The binder covered a patch of the cyanophage baseplate Pam3 plug gp18 domain-containing protein, from Enterobacterales, where largely nonpolar strands met their neighbouring loops and a short helix at the end of the chain.

The target sequence was: MTAIIPLEQQPNQSLTIRLDNARYEITLKTLTAELMAISIARDDVLLVQNQRAMPGLLLLPNHLASRYGNFMFVTTNDEYPYYTAFGVGHELHYIPASEL

The binder was a nanobody of 121 residues, which began as: EVQLVESGGGLVQAGGFLRLSCELRGSTLSLFPMAWFRQAPGKEREFVAGMKSKAIYGEFVKGRFTISRDNAKSTVYLQMSSLKPEDTAIYFCARLLYLTTTSEPSGFDYWGRGTQVTVSS

Predicted structure:
Amino acid sequence: MTAIIPLEQQPNQSLTIRLDNARYEITLKTLTAELMAISIARDDVLLVQNQRAMPGLLLLPNHLASRYGNFMFVTTNDEYPYYTAFGVGHELHYIPASEL
Amino acid sequence: EVQLVESGGGLVQAGGFLRLSCELRGSTLSLFPMAWFRQAPGKEREFVAGMKSKAIYGEFVKGRFTISRDNAKSTVYLQMSSLKPEDTAIYFCARLLYLTTTSEPSGFDYWGRGTQVTVSS
């Protein structure tokens, strides 16, 4: 079942969350007035680092997601994700492997 | 388990219409592009229509078919009108997982079993 990652409306943040028996560290940074970057580590292994946050695409390449779930930003009109809208139209979703 | 279940095919006379349905089970319809392909005997699968936020059609469609989706019912539709005998084929629903768009069958990760459409003259 998909889950919404509880992001704060902060321009830079990091959080740790357990999903399907793995510990993820998710870091968001503001790059410009319109763009953010995301980093994701699973069980202390960095999977993506400072990747531009894009809507509507799975964030992890297939070989890194493997048997684990993946992540996707979902925004109102396929806008680029931005911290001022987290929780009010811009969401980060976790999609478990069973739904991929 | 992710599943695609097509329905609505059948036998129809030329000039007629049909609506095909494709239900996505075990996943969220709105997250991924969806498409319809068709395959006539002895031919390769052919792109008919695809959609995520907006629709794209194969050139042979020429306004005769419309793709749409209902996220609440987890269902994608193909409304076919002005049907011709050459539209006779098995129609397949497919989901695109790792690309934003493509009309190539190799880009799609899940396929339904298909529904037969037969257009008689």

All structures and binding outcomes described here were computed, not measured. Residues are numbered sequentially along each chain, not by an antibody scheme, and every edit was to the binder.

In the starting model, binder L31 and F32 of CDR1, the first binding loop, together covered target L58, M72, I95 and L100. From CDR3, L97, Y98 and T100 lay along target L57, L58, N62 and L100. Binder S27 and R95 hydrogen-bonded to the backbone of target E99, and binder Y110 to that of target L100. This design was the first baseline, the best design so far, on which each round was built and against which it was judged.

Round 1 made the edit L31P in CDR1, which was predicted to be severely detrimental to binding. The leucine had rested on target M72 and I95, and with proline the binder could not be placed reliably. Proline has less reach and restricts the backbone, either of which may have unsettled the loop.

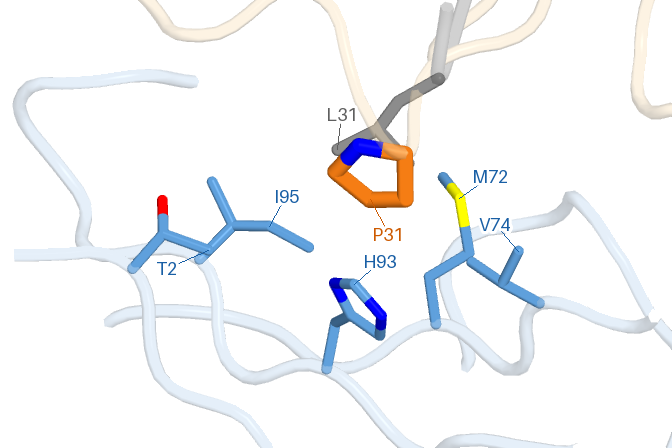
L31P is shown with the old side chain in gray, the new one in orange, and target T2, M72, V74, H93 and I95 in blue. Each close-up shows one of several predicted models, with close polar atoms joined by dashes; a bond that most other predictions lack is treated as absent in the text.

In round 2, the modelled interaction of the L29Y variant gained strength over the baseline. This CDR1 leucine had made no lasting contact, whereas tyrosine lay against target T2, M72, H93 and I95 and hydrogen-bonded to H93. A broad ring with a polar tip plausibly suited a nonpolar patch edged by histidine. The binder also shifted: its S27 and T28 gained hydrogen bonds to target E99, while its V2, L31 and F32 gave up some packing. L29Y was carried forward.

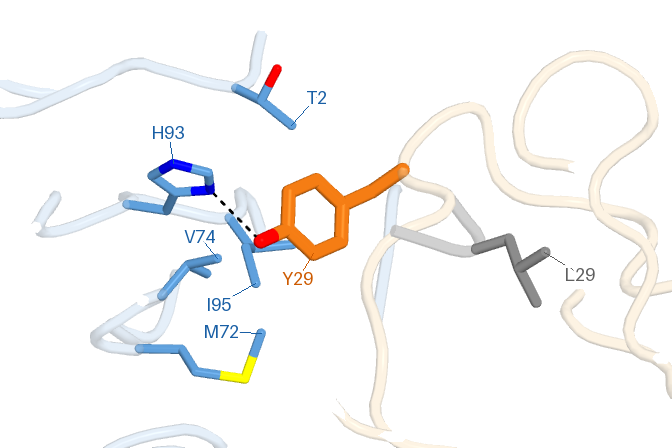
L29Y is shown among target T2, M72, H93 and I95, with the old binder overlaid on the new pose.

Introducing G26R+Y29E+L99W in round 3 gave much looser predicted binding, and no dependable structure emerged. Binder G26 had only grazed target S98 and E99, as had binder L99 target L57. The likeliest cost was replacing the ring at position 29 with a charge beside target M72 and I95, though the edits were not separated.

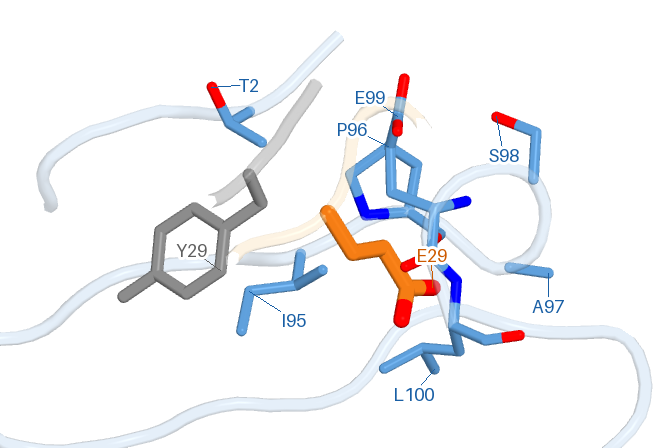
Y29E is overlaid on the earlier pose, near target T2, I95 and E99.

Against the baseline, S27N+Y29L+L99Y in round 4 was predicted to lose heavily. Its placement was uncertain. The edits removed both the serine that bonded to target E99 and the tyrosine that bonded to target H93. Since the starting design had docked with leucine at position 29, the other edits probably contributed.

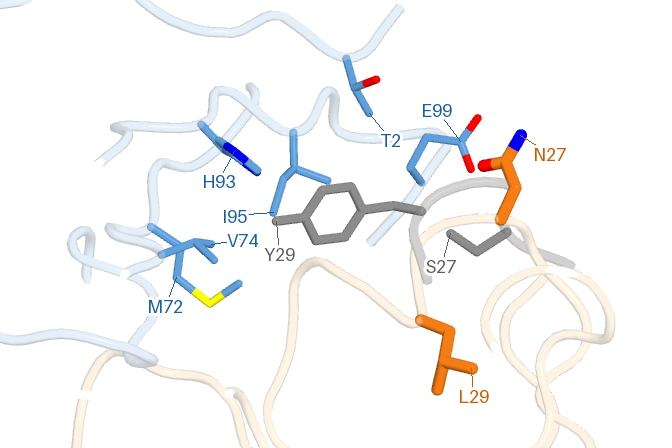
Y29L and S27N are overlaid on the earlier pose, beside target M72, H93, I95 and E99.

Round 5, Y29L+L97V+Y110W, was also expected to be strongly detrimental, and it yielded no trustworthy pose. In this baseline, binder L97 only brushed target L58 and N62, and binder Y110 only brushed target L100. The main contacts put at risk were therefore those of binder Y29, although the CDR3 edits could have added to the harm.

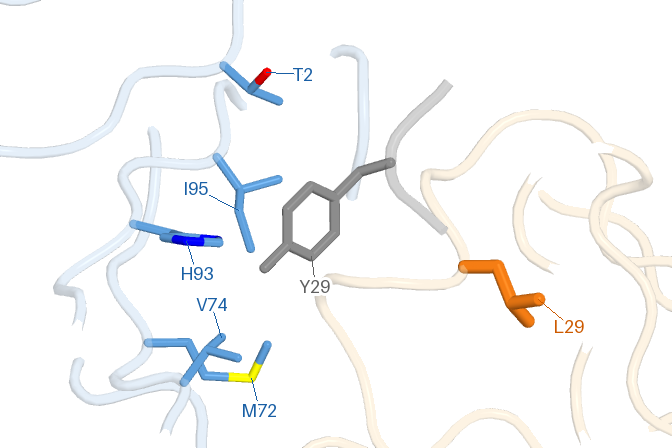
Y29L is overlaid on the earlier pose, facing target T2, M72, H93 and I95.

In round 6, the computed interaction of K52R+S53R+Y98Q gained greatly in strength. In CDR2, K52 had leaned on target G56 and D78, while S53 had hydrogen-bonded to target D78 and the backbone of target T75. Both arginines now formed salt bridges with D78, and R53 also bonded to the backbone of target T76. Arginine's long reach and flat, charged tip suit an exposed carboxylate, which may explain the gain. However, the Y98Q edit also exchanged contact with target P61 for L57, so no single edit could take the credit. All three entered the baseline.

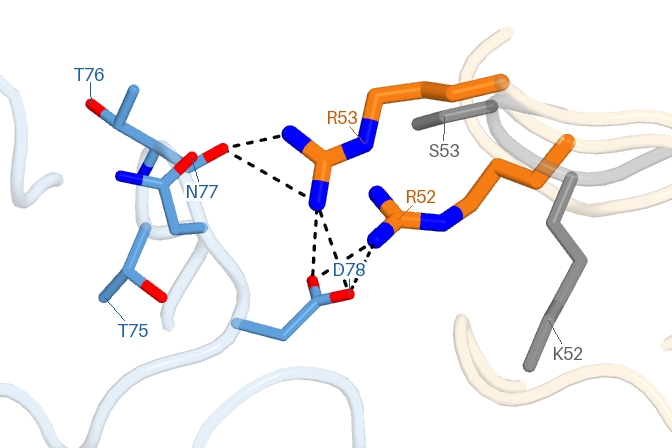
S53R and K52R are shown by target T75, T76, N77 and D78, with the old binder overlaid on the new pose.

With Y29F+R52Y+Q98F in round 7, predicted binding became far looser, and the complex could not be modelled with confidence. The edits removed the hydroxyl directed at target H93, a charge paired with target D78, and the glutamine lying on target L57. Aromatic bulk apparently could not replace these polar groups.

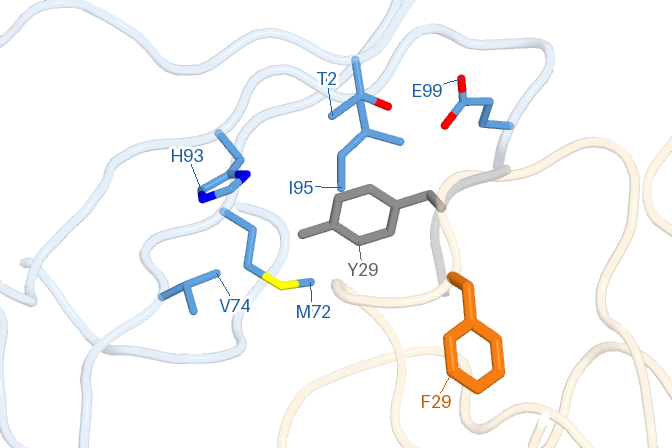
Y29F is shown with target T2, M72, H93, I95 and E99.

Round 8 tried Y29F+R52Y+A55G, which likely lost on binding by a wide margin and again had no reliable pose. Binder A55 had made no stable contact, so suspicion fell on the edits shared with the previous round, which removed partners of target H93 and D78.

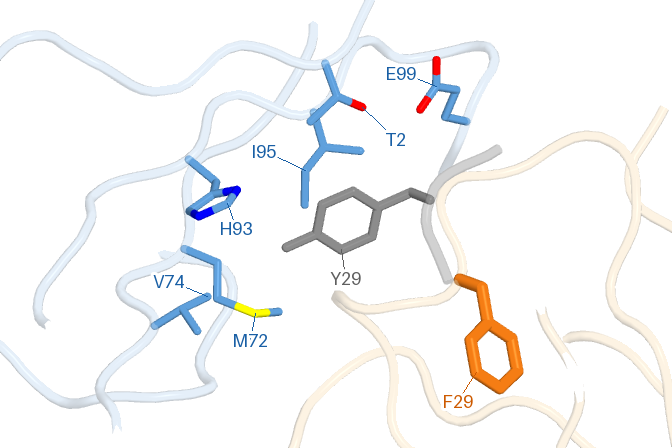
Y29F appears against target M72, V74, H93 and I95.

Y110W alone, in round 9, was predicted to be highly detrimental. The CDR3 tyrosine had by now settled against target L100 and bonded to its backbone, and tryptophan kept the packing without the bond. Binder L99 also lost its hold on target G56, and binder F32 left target M72. New CDR2 contacts with target T76 and N77 seemingly did not make up for this.

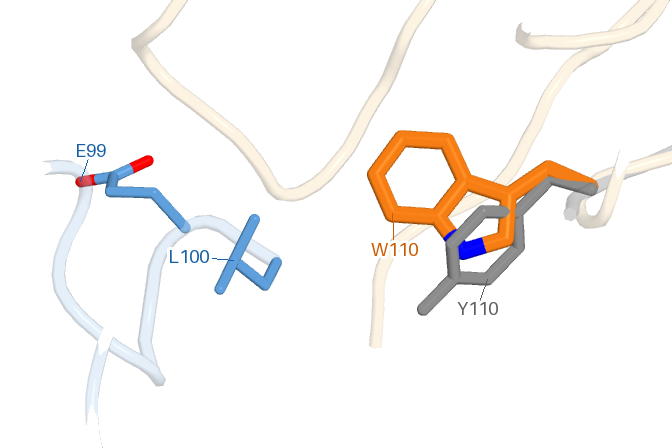
Y110W is shown beside target E99 and L100, with the old binder overlaid on the new pose.

In round 10, the modelled interaction of L31E+S103T+Y110W grew stronger than that of the baseline. This time W110 both lay against target L100 and bonded to its backbone. Binder L31 had rested on target V74, whereas glutamate only skimmed V74 and H93, and binder position 103 made no steady contact before or after. Binder Y29 gained packing on target E99, while T28 lost a hydrogen bond to that residue and R53 lost its salt bridge to target D78. These contacts did not clearly explain the gain, but the effect of tryptophan evidently depended on its companions. All three edits were kept.

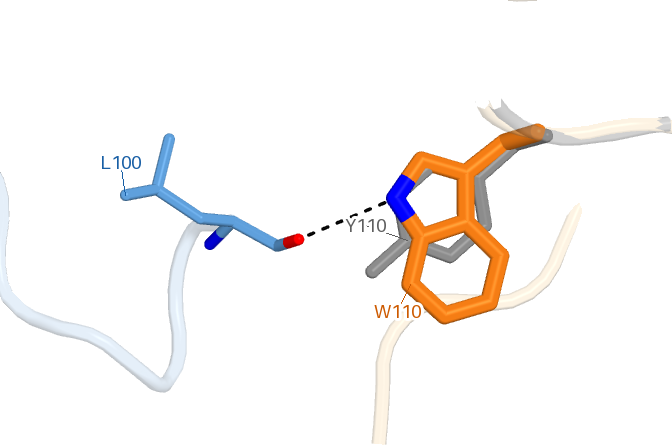
Y110W is shown next to target L100.

Introducing T28Q+Y29F+R52W in round 11 loosened predicted binding sharply and left the pose unresolved. Binder T28 had bonded to target E99 through its backbone, which glutamine could in principle also do. Losing the hydroxyl near target H93 and the charge near target D78 seemed the more probable cause.

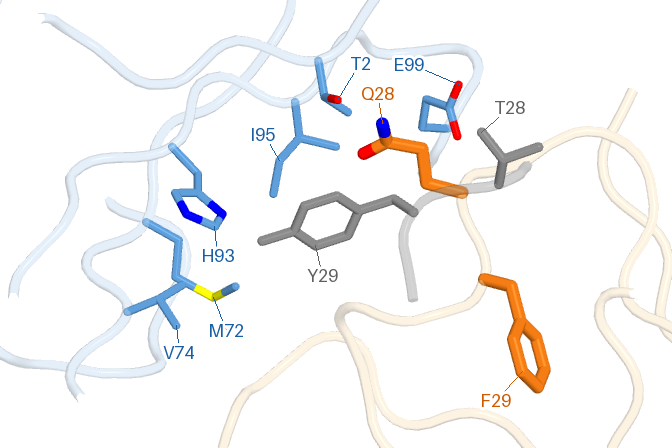
Y29F and T28Q are overlaid on the earlier pose, near target M72, H93, I95 and E99.

Against the baseline, Y29W+R52N+L97Y in round 12 was expected to lose badly. No convincing complex was found. Larger rings may have crowded binder position 29 against target M72 and I95, and position 97 against target L100, while the short, neutral asparagine could not form a salt bridge with target D78.

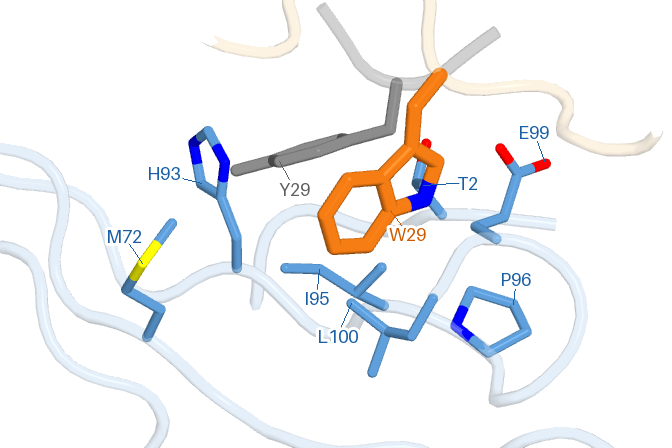
Y29W is overlaid on the earlier pose, among target T2, M72, H93 and I95.

Round 13 made the single edit R52L, which was computed to be very detrimental to binding. Leucine touched target P55 and D78, but offered the carboxylate only hydrocarbon in place of a salt bridge. Elsewhere, binder P33 gained packing on target G56 and M72, and T28 regained a bond to target E99, while binder V2 and Y29 lost contact with E99. This was the most direct evidence that positive charge mattered at position 52.

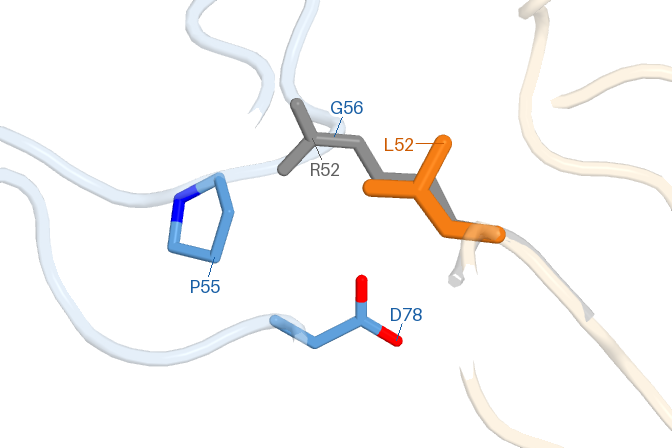
R52L is shown with target P55, G56 and D78, with the old binder overlaid on the new pose.

In round 14, the predicted interaction of S27A+L97F+L99R lost much of its strength, and its geometry was uncertain. Binder L99 had lain on target G56, M72 and V74, bonding backbone to backbone with G56, in a nonpolar site that probably suited arginine poorly. Alanine also lacked the hydroxyl that serine had offered target E99, and phenylalanine added bulk beside target L100.

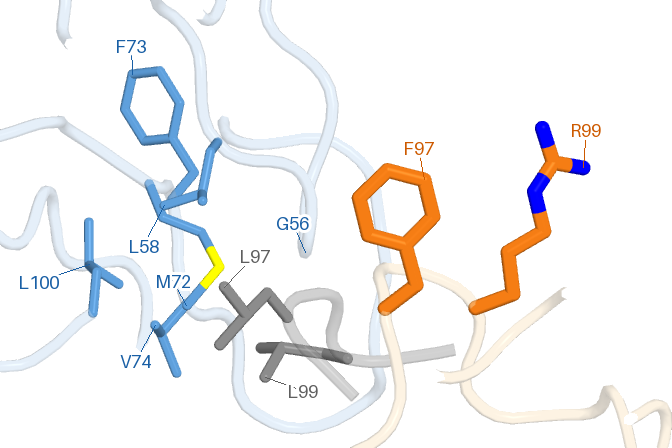
L99R and L97F are overlaid on the earlier pose, by target G56, M72, V74 and L100.

With Y29F+R52Y+G58N in round 15, computed binding was far looser, and no pose could be trusted. Binder G58 had made no regular contact with the target. As in rounds 7 and 8, the likely losses were the hydrogen bond to target H93 and the salt bridge to target D78.

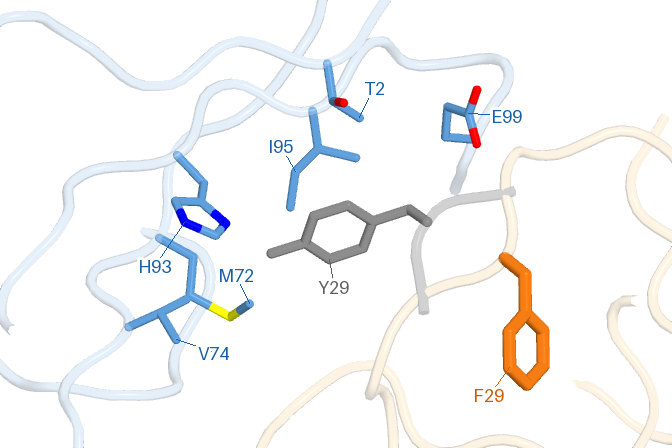
Y29F is overlaid on the earlier pose, beside target T2, M72, H93 and I95.

S27H, in round 16, was predicted to fall far short of the baseline. Serine had sat against target E99, bonding to both its backbone and its side chain, whereas histidine scarcely met S98 or E99. Binder V2 also lost contact with target E99, and W110 lost its bond to target L100. The ring was probably too large to sit where the small hydroxyl had.

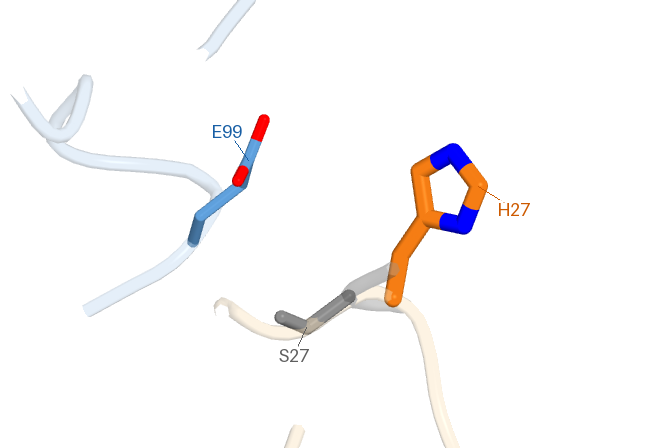
S27H is shown next to target E99.

Round 17 brought G26E+Y29H+E31V, which was likely very harmful to binding and gave no credible pose. Binder positions 26 and 31 had been only marginal contacts. Histidine at position 29 may have covered target M72 and I95 less well than tyrosine, and glutamate at position 26 may have been repelled by target E99.

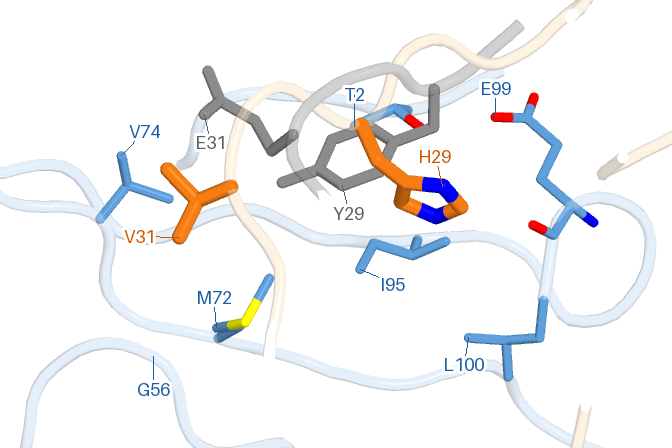
Y29H and E31V are shown with target T2, M72, V74, I95 and E99.

In round 18, the modelled interaction of Y29F+E31L+R53G weakened greatly. Phenylalanine still lay on target T2, M72 and I95 but no longer engaged H93, and leucine restored packing on target V74. Glycine gave up the bond that arginine had made to the backbone of target T76. The restored packing apparently did not offset the lost hydrogen bonds, whose separate costs remained unknown.

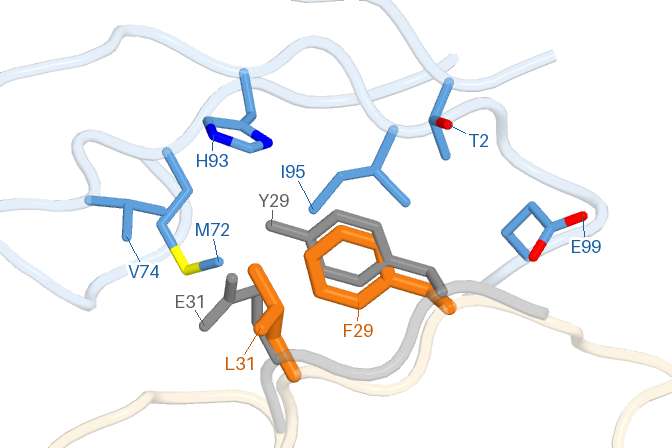
Y29F and E31L are shown against target T2, M72, V74, H93 and I95.

Introducing F32Y in round 19 gave much looser predicted binding. This CDR1 phenylalanine had nestled among target M72, I95 and L100, and with tyrosine the binder found no reliable position. The added hydroxyl probably lacked either room or a polar partner among those side chains.

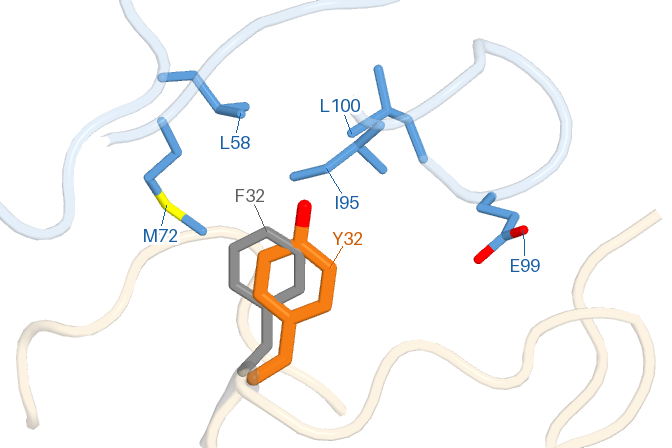
F32Y is shown among target L58, M72, I95 and L100.

The best design overall was that of round 10, which carried L29Y+L31E+K52R+S53R+Y98Q+S103T+Y110W. Its interface was modelled with confidence, and it was predicted to bind far better than the starting nanobody.

Its sequence was: EVQLVESGGGLVQAGGFLRLSCELRGSTYSEFPMAWFRQAPGKEREFVAGMRRKAIYGEFVKGRFTISRDNAKSTVYLQMSSLKPEDTAIYFCARLLQLTTTTEPSGFDWWGRGTQVTVSS

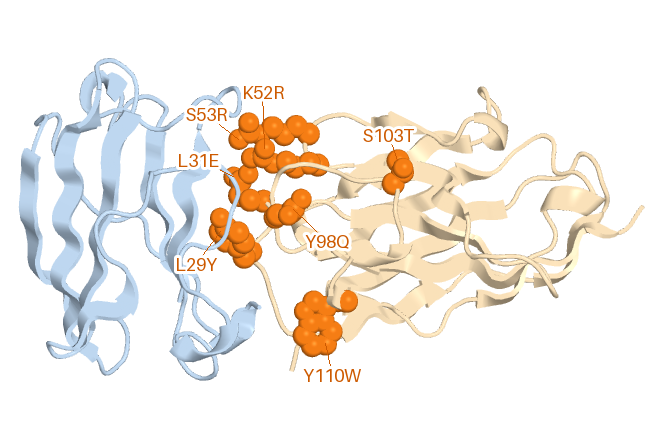
The whole final complex is shown with the target in pale blue, the binder in pale orange, and the side chains that differ from the start as orange spheres.

The predictions favoured a binder that covered the target's nonpolar centre and met the polar groups around it. Over target M72, V74, I95 and L100, that meant nonpolar side chains: phenylalanine at binder position 32 and, on less direct evidence, leucines at 97 and 99. Tyrosine was preferred at position 29, where it could both cover this patch and bond to target H93. Every variant that replaced it fared much worse, although each carried other edits too.

At the rim, the models favoured a small hydrogen-bonding serine at binder position 27 for target E99, and arginine at 52 for target D78, probably supported by arginine at 53 reaching the backbone of target T76. Position 110 accepted tyrosine or tryptophan, but tryptophan was favoured only alongside other edits, in a model that kept its bond to the backbone of target L100. The changes to avoid were proline at 31, a hydroxyl on the ring at 32, a bulky side chain at 27, loss of the charge at 52 and, most likely, any departure from tyrosine at 29.